Target, a family 3 solute-binding domain protein from Burkholderiales: MATFSSRFQIRRKVGRLQAAFILLLASAMPWAGAAEFKVDLIQLDPWAKPNPDAALRTKEPLIGIIVDLLHEFERRSGHTTRQSLTPYARVERDLQQGDIDFTIMAWSDTRSSYAKRGTALVALEFGVMARQGISIKRYEDLKNIVTAAPRGLKVDPRFDSDSSMPKELVRDYTQAIRMAVADRKAKAVAGGLASLNHLIQQFGLAGEFGDVLVLNTSYLTVAFSKQSKQLAAEAQVNAVFKAMVDDGTAKRIFERWMFPPKN

Starting binder, an 87-residue helical miniprotein: MTKPEEAQEILSDYQIQAQEMGLDAYEALLNAFNLLPEGNEEIEEEIIEMMKILFEGLSKEEIKEILKKADDKSFKENIDKFLKLYE

This is the structural model for those sequences.
């Protein structure tokens, strides 16, 4: 039975000899058996979608934020993933039944009975985006303007249930954005702020919007099925994704897709 | 725009909620179901098409199991109406 010395002794010795020894063992150790993890993805631009370049589709059938995160996971771990674009309700069913190993989506505690909350990869903000020149610095400022919001979608429990906040309920984000820009019925739009910004940029409307008020934050999270036959690997999977968070790679991947440079 | 294209736009917003806010698919369905106002066939048809896309590949029995969280009489009548139109 080998017992390692005290924390201070290990730290100092790891500086040169221990670090080299650990690196040699890691590089020389046989991989403990490369695994293939089954992962369902929701088809949603820019998160995951079919590659639009038909010439590349055979080798790179899928692209998007989640796909890039999984490619980097594969590169670092030596594991592979089998990725499927899957209807949303089936992703939940597959997670419940262990027909996939994990998925990557914002965490909800409603999944805690059938999934393990893993590494938080990216913080995702929800709130209100106002037209240029309109000030929204705090929650109470929303009483003074009409906010367009997609019917039946949730932004923030307080805001969603607050009947004192004027809302114009519309079909979808596209109609909400147009109502705020072209129609005088709304001065702001509610929703996922990264997705709203992405759509606004696609529409060429970035100059029409100004102040943002964050009302809620969620976390894009690895969700490992409690029924997975590979559940024993869950901690290792999360450690790889955590390293991607800690060195800034996860944030860089997210920003590359959501906020691409113009050039 | 055709009804499938309109349903796909609404579906995209629910998929954003799933991906970015963690909306449970069963909660998404129940929220969509609560948007089935009586007497407005145009909005009702759009919601039904969105629900068909959300539940693509599930049987009527599986859909009934998902919807059984509905707890009042009006939901039960809407479930039966939806399942008749699901095909």
């Amino acid at each position: 039975m080998a017992t390692f010395s005290s924390r201070f002794q290990i730290r100092r010795k790891v500086g040169r000899l221990q670090a080299a020894f650990i690196l040699l063992l890691a590089s020389a150790m046989p991989w403990a058996g490369a695994a293939e993890f089954k992962v369902d993805l929701i088809q949603l631009d820019p998160w995951a979608k079919p590659n639009p370049d038909a010439a590349l589709r055979t080798k790179e059938p899928l692209i998007g934020i989640i796909v890039d995160l999984l490619h980097e996971f594969e590169r670092r771990s030596g594991h592979t993933t089998r990725q499927s674009l899957t209807p949303y309700a089936r992703v939940e069913r597959d997670l419940q039944q262990g027909d996939i190993d994990f998925t990557i989506m914002a965490w909800s505690d409603t999944r805690s009975s059938y999934a393990k909350r893993g590494t938080a990869l990216v913080a995702l903000e929800f709130g209100v985006m106002a037209r240029q020149g309109i000030s929204i610095k705090r929650y109470e400022d929303l009483k003074n303007i009409v906010t367009a919001a997609p019917r039946g979608l949730k932004v923030d429990p307080r805001f969603d249930s607050d009947s004192s906040m004027p809302k114009e309920l519309v079909r979808d984000y596209t109609q909400a954005i147009r109502m705020a820009v072209a129609d005088r019925k709304a001065k702001a739009v509610a929703g996922g702020l990264a997705s709203l910004n992405h759509l606004i940029q696609q529409f060429g409307l970035a100059g029409e919007f100004g102040d943002v008020l964050v009302l809620n934050t969620s976390y894009l999270t690895v969700a490992f099925s409690k029924q997975s036959k590979q559940l024993a690997a869950e901690a290792q999977v999360n450690a790889v994704f955590k390293a991607m968070v800690d060195d800034g790679t996860a944030k860089r991947i997210f920003e590359r897709w959501m906020f691409p440079p113009k050039n | 725009m055709t009804k499938p294209e309109e349903a796909q736009e609404i579906l995209s917003d629910y998929q954003i909620q799933a991906q970015e806010m963690g909306l449970d698919a069963y909660e998404a369905l129940l929220n969509a179901f609560n948007l089935l106002p009586e007497g407005n066939e145009e909005i009702e048809e759009e919601i039904i098409e969105m629900m068909k896309i959300l539940f693509e590949g599930l049987s009527k029995e599986e859909i009934k199991e998902i919807l059984k969280k509905a707890d009042d009489k009006s939901f039960k009548e809407n479930i039966d109406k939806f399942l008749k139109l699901y095909e």

The binder's first helix lay across a site built largely from target loops. Its middle met the target's L44, W47, F126 and Y173, while its N-terminal end reached the target's R171, beside the R151–K154 loop. The binder's second and third helices approached the target's Y88 and A89. All structures here were computed, and each effect on binding was a model's judgment of the interface rather than a measurement.

## Design 1: L23F, A28L, F55Y

The binder's L23 hydrogen-bonded through its backbone to the target's Y88, A28 grazed that tyrosine, and F55 rested on the target's A89. Predicted binding was weaker than for the starting design. No reliable pose emerged, so crowding near Y88 by the larger side chains was only a possibility.

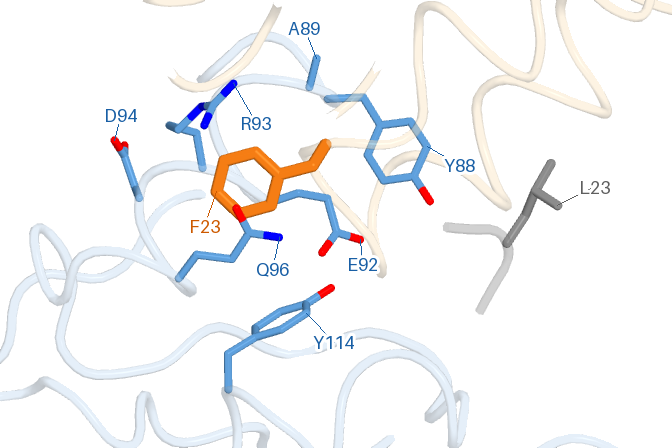
L23F overlaid on the earlier pose near target Y88, A89 and E92, with the old side chain gray, the new one orange and target residues blue. The close-ups each come from a single predicted structure, whose polar contacts are dashed; some don't hold up in repeat predictions, and the text doesn't count them.

## Design 2: D13A, E20D, L23F

L23F returned with two mutations in the first helix. D13 had hydrogen-bonded to the backbone of the target's Y173, and E20 to the target's W47 and S195. The combination was predicted to be damaging, and the model could not place the binder with confidence. Alanine cannot make D13's side-chain bond, and aspartate may have been too short to reach E20's partners.

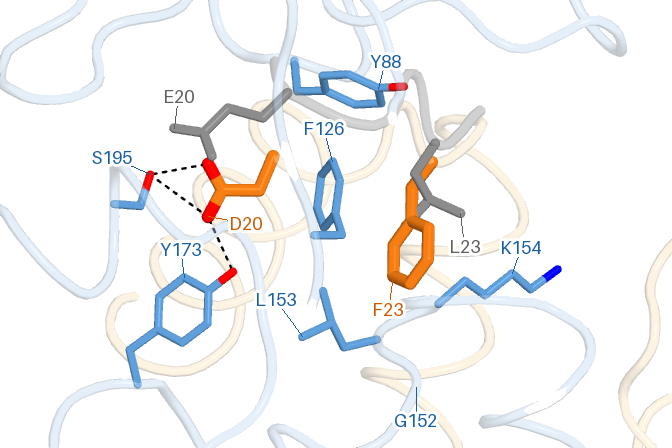
E20D and L23F with target Y88, F126, Y173 and S195.

## Design 3: I16S, E20L, E46Y

I16 sat against the target's L44 and Y173, E20 made its hydrogen bonds, and E46 had no lasting target contact. Binding was again predicted to be weaker, with an uncertain pose. Serine offers little hydrophobic surface and leucine has no polar tip, so either could have been responsible.

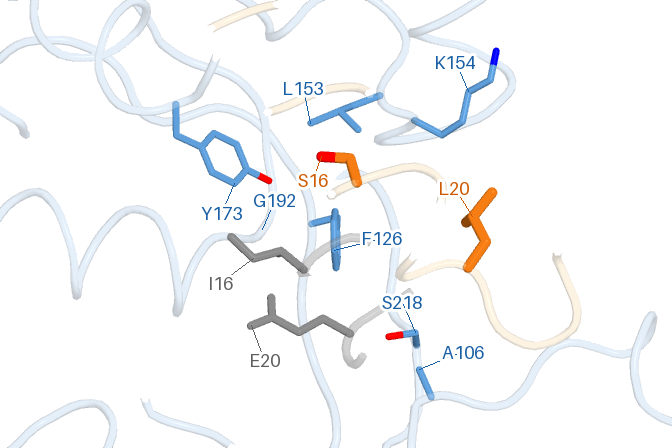
E20L and I16S overlaid on the earlier pose near target F126, Y173 and S218.

## Design 4: E6D, E9P, E20K

E6 formed a salt bridge with the target's R171, E9 lay near the like-charged target D172, and E20 reached W47 and S195. These mutations were predicted to be damaging, leaving the starting sequence as the working design. There was no dependable pose to inspect, but a proline in the helix and a charge reversal at position 20 were both plausible causes.

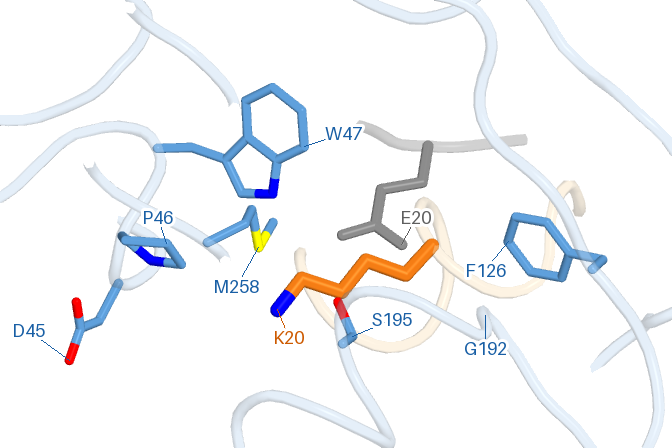
E20K overlaid on the earlier pose near target W47, F126 and S195.

## Design 5: D13N, A28L, N31Q

D13 lay against the target's L153, D172 and Y173. A28 brushed the target's Y88, and N31 its G152 and K154. Predicted binding was stronger, and this became the working design.

In a shifted pose, N13 hydrogen-bonded to the backbone of the target's R151 and R171, L28 met G152, and Q31 remained a light contact. The binder's E6 gained a salt bridge to R151. Removing a negative charge beside D172 may have helped, though the mutations were not separated.

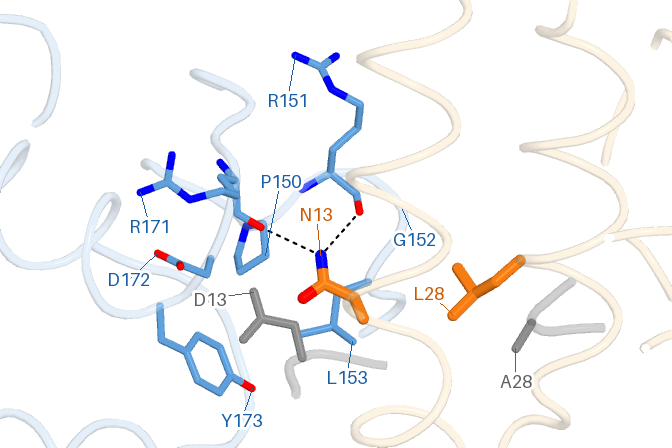
D13N and A28L with target R151, G152, R171 and D172.

## Design 6: E9D, I10A, N13E

E9 now formed a salt bridge with the target's R151, I10 leaned on its R151 and G152, and N13 made the new hydrogen bonds. Predicted binding fell sharply, and no convincing pose was found. Shortening two contacting side chains while restoring an acid at position 13 probably undermined this end of the helix.

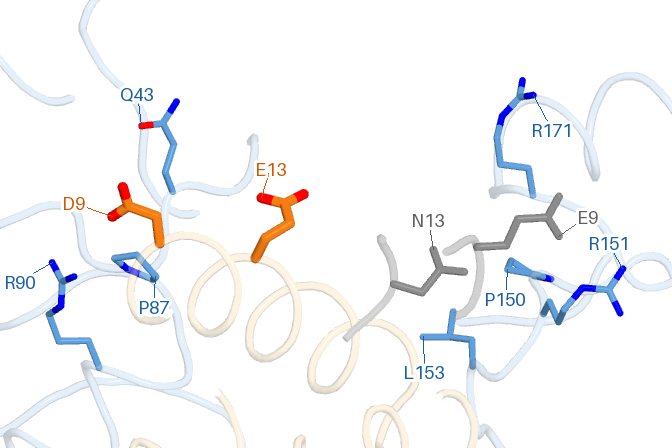
N13E and E9D overlaid on the earlier pose near target P150, R151 and R171.

## Design 7: E20R

Only E20 changed, the glutamate that still hydrogen-bonded to the target's W47 and S195. Arginine was predicted to be severely damaging, with no trustworthy pose. Here the loss belonged to one position. Together with the aspartate, leucine and lysine designs, it suggested that this site needed both glutamate's reach and its ability to accept hydrogen bonds.

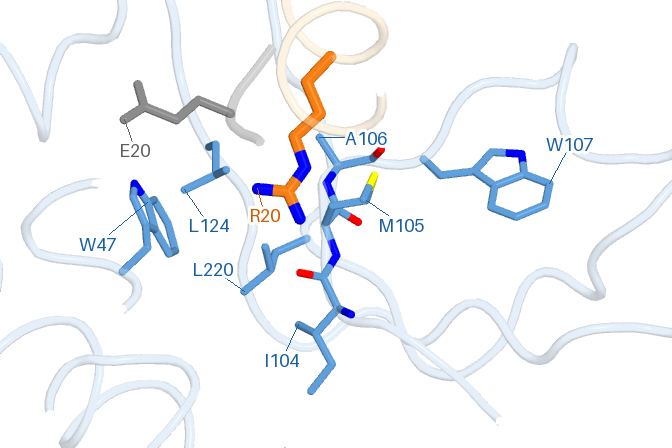
E20R overlaid on the earlier pose near target W47, A106 and L124.

## Design 8: I10M, L23I, F55Y

I10 contacted the target's R151 and G152, L23 lay against its K154, and F55 only skimmed its Q96. Predicted binding was much weaker. The binder could not be placed reliably, and the earlier contacts did not explain why such conservative mutations cost so much.

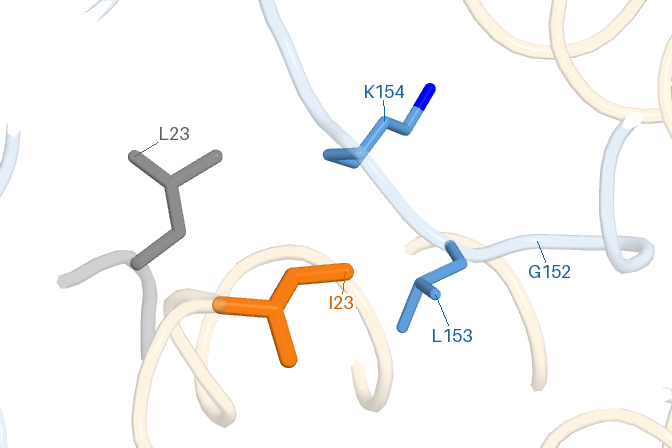
L23I overlaid on the earlier pose near target G152, L153 and K154.

## Design 9: L35S

L35, in the second helix, had begun against the target's R151 but had no persistent contact in the working design. Serine was predicted to be advantageous and was carried forward.

The pose moved again. The backbone of S35 hydrogen-bonded to the target's R151, N13 bonded to the target's D172, and Q15 regained the target's L44, while E6 and E9 lost their packing on R151. Since the new bond at position 35 used the backbone, serine's small size may have mattered most, letting the helix approach the target loop.

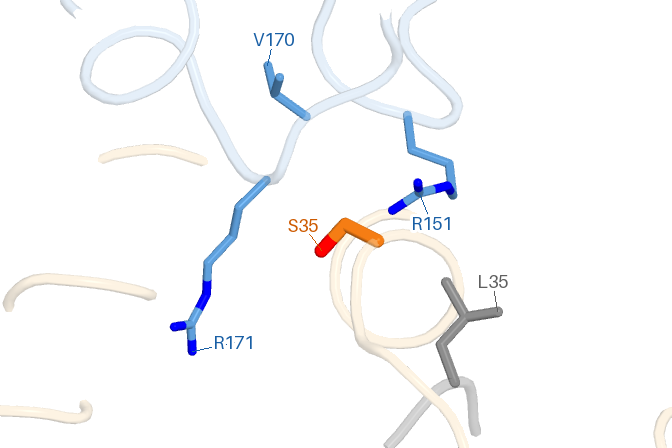
L35S near target R151, V170 and R171, with the old binder overlaid on the new pose.

## Design 10: E27D, L28V, S35T

E27 had no regular partner, L28 now rested on the target's Y88, and S35 bonded to its R151. Together the mutations weakened predicted binding.

D27 brushed the target's T110 and V28 kept Y88, but T35 only grazed R151 and G152, and N13 lost the target's D172. Threonine's extra methyl may have hindered the close approach, although it was not tested alone.

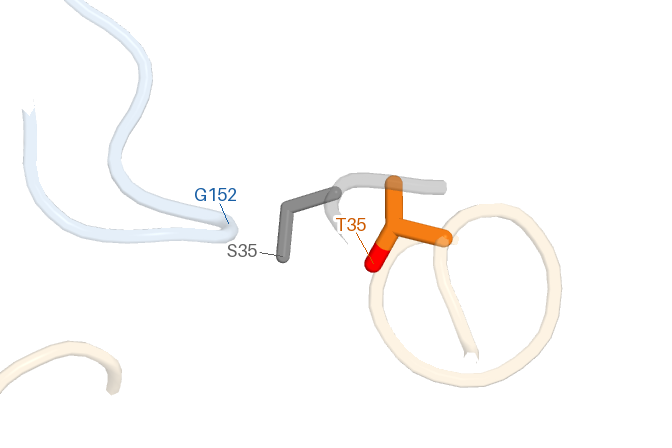
S35T beside target G152, with the old binder overlaid on the new pose.

## Design 11: I10Q, Y14E, Q19Y

I10 and Y14 both lay against the target's R171, with Y14 also bonding to its backbone. Q19 nestled against the target's L44 and W47. The predicted loss of binding was large, and the pose was unresolved. A tyrosine may have been too bulky at position 19, or the packing around R171 may have suffered.

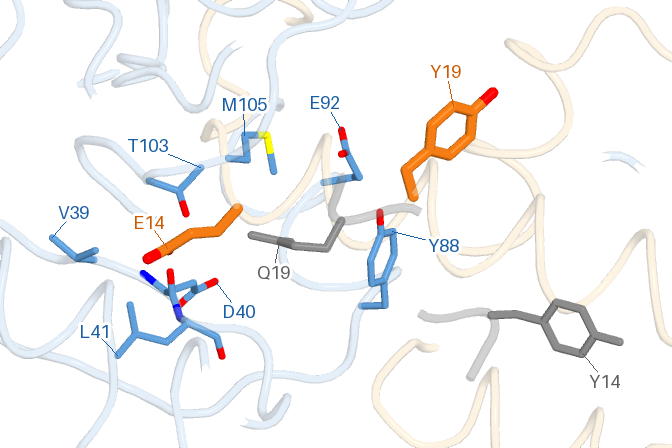
Q19Y and Y14E overlaid on the earlier pose near target L41, Y88 and M105.

## Design 12: I10V, M21Q, N78F

I10 touched the target's R171, M21 lay on its F126 and K154, and N78 made no sustained target contact. Predicted binding improved, making this the working design.

Q21 kept methionine's contacts, added the target's L153 and hydrogen-bonded to the backbone of K154. V10 retained just a light touch on R171, and F78 stayed out of the interface. Glutamine's pairing of similar length with a polar tip offered the likeliest explanation, but the other mutations could have contributed.

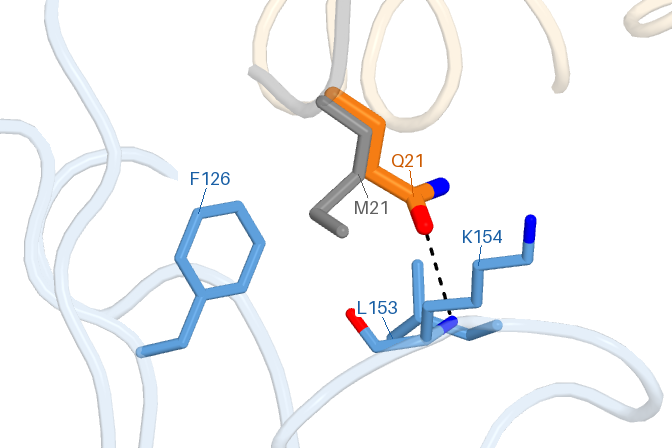
M21Q with target F126, L153 and K154.

## Design 13: Q19I, F55Y, I79V

Q19 contacted the target's L44 and W47, F55 sat on its A89, and I79 lay outside the interface. This set was predicted to be strongly damaging.

I19 kept those neighbors and added the target's I42 and a backbone bond to A106. Y55 stayed on A89, and V79 remained uninvolved. However, the pose shifted, pulling I16 off the target's L199 and Q17 off its P150 and Y173. A branched residue at position 19 may have displaced the helix, though F55Y had also appeared in two earlier weakened designs.

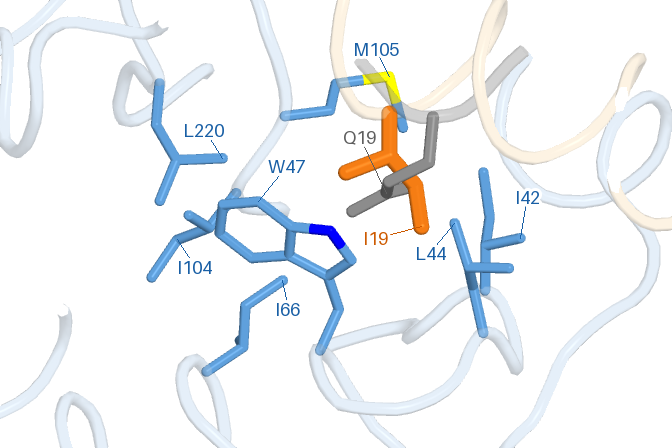
Q19I with target I42, L44, W47 and I104.

## Design 14: S35E, I47F, L58K

S35 engaged the target's R151 and R171, the binder's I47 had no stable target contact, and L58 lay along the target's R90 and R93. Binding was predicted to be far weaker.

E35 bonded instead to the backbone of the target's G152, and neither F47 nor K58 held a contact. As the pose changed, Q15, I16 and Q17 all lost packing. Glutamate was perhaps too large at position 35, and lysine may have been repelled by the arginines that leucine had covered.

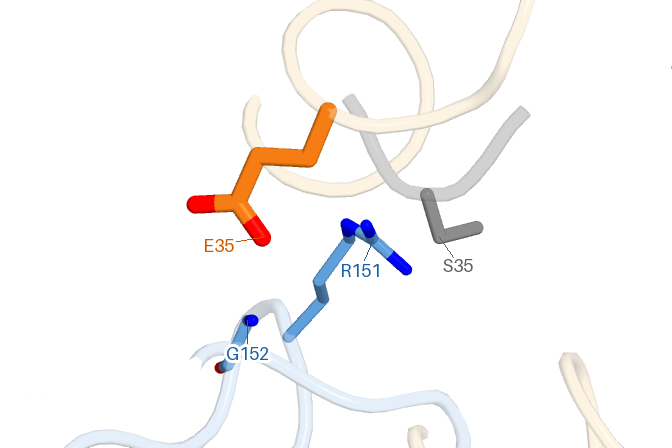
S35E near target R151 and G152, with the old binder overlaid on the new pose.

## The final design and what the target favored

Design 12 was the best overall, carrying I10V, D13N, M21Q, A28L, N31Q, L35S and N78F. Its modelled interface was confident, and its predicted binding was far stronger than at the start.

Final sequence: MTKPEEAQEVLSNYQIQAQEQGLDAYELLLQAFNSLPEGNEEIEEEIIEMMKILFEGLSKEEIKEILKKADDKSFKEFIDKFLKLYE

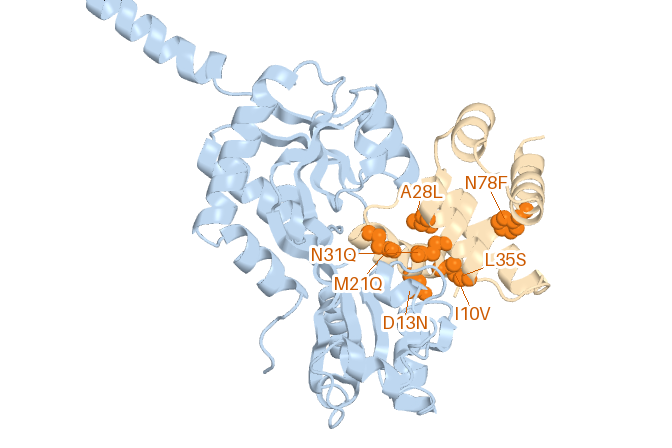
The final complex, with the target pale blue, the binder pale orange and the mutated side chains as orange spheres.

The predictions favored a first helix anchored by E20, which finally hydrogen-bonded to the target's Y173 and S195. Around it, they favored hydrophobic I16 against the target's L44, Y173 and L199, and glutamines at 15, 17, 19 and 21, which can pack while offering a polar tip. Along the target's R151 loop, they favored a small serine at 35 and, less certainly, a neutral amide at 13. The binder's L28, L54 and F55 covered the target's Y88 and A89, while L58 lay on its R90 and R93.

The clearest thing to avoid was replacing E20, particularly with arginine. On evidence from combined mutations only, the predictions also disfavored bulky or branched residues at 19, anything larger than serine at 35, substitutions at L23, tyrosine at 55 and a positive charge at 58.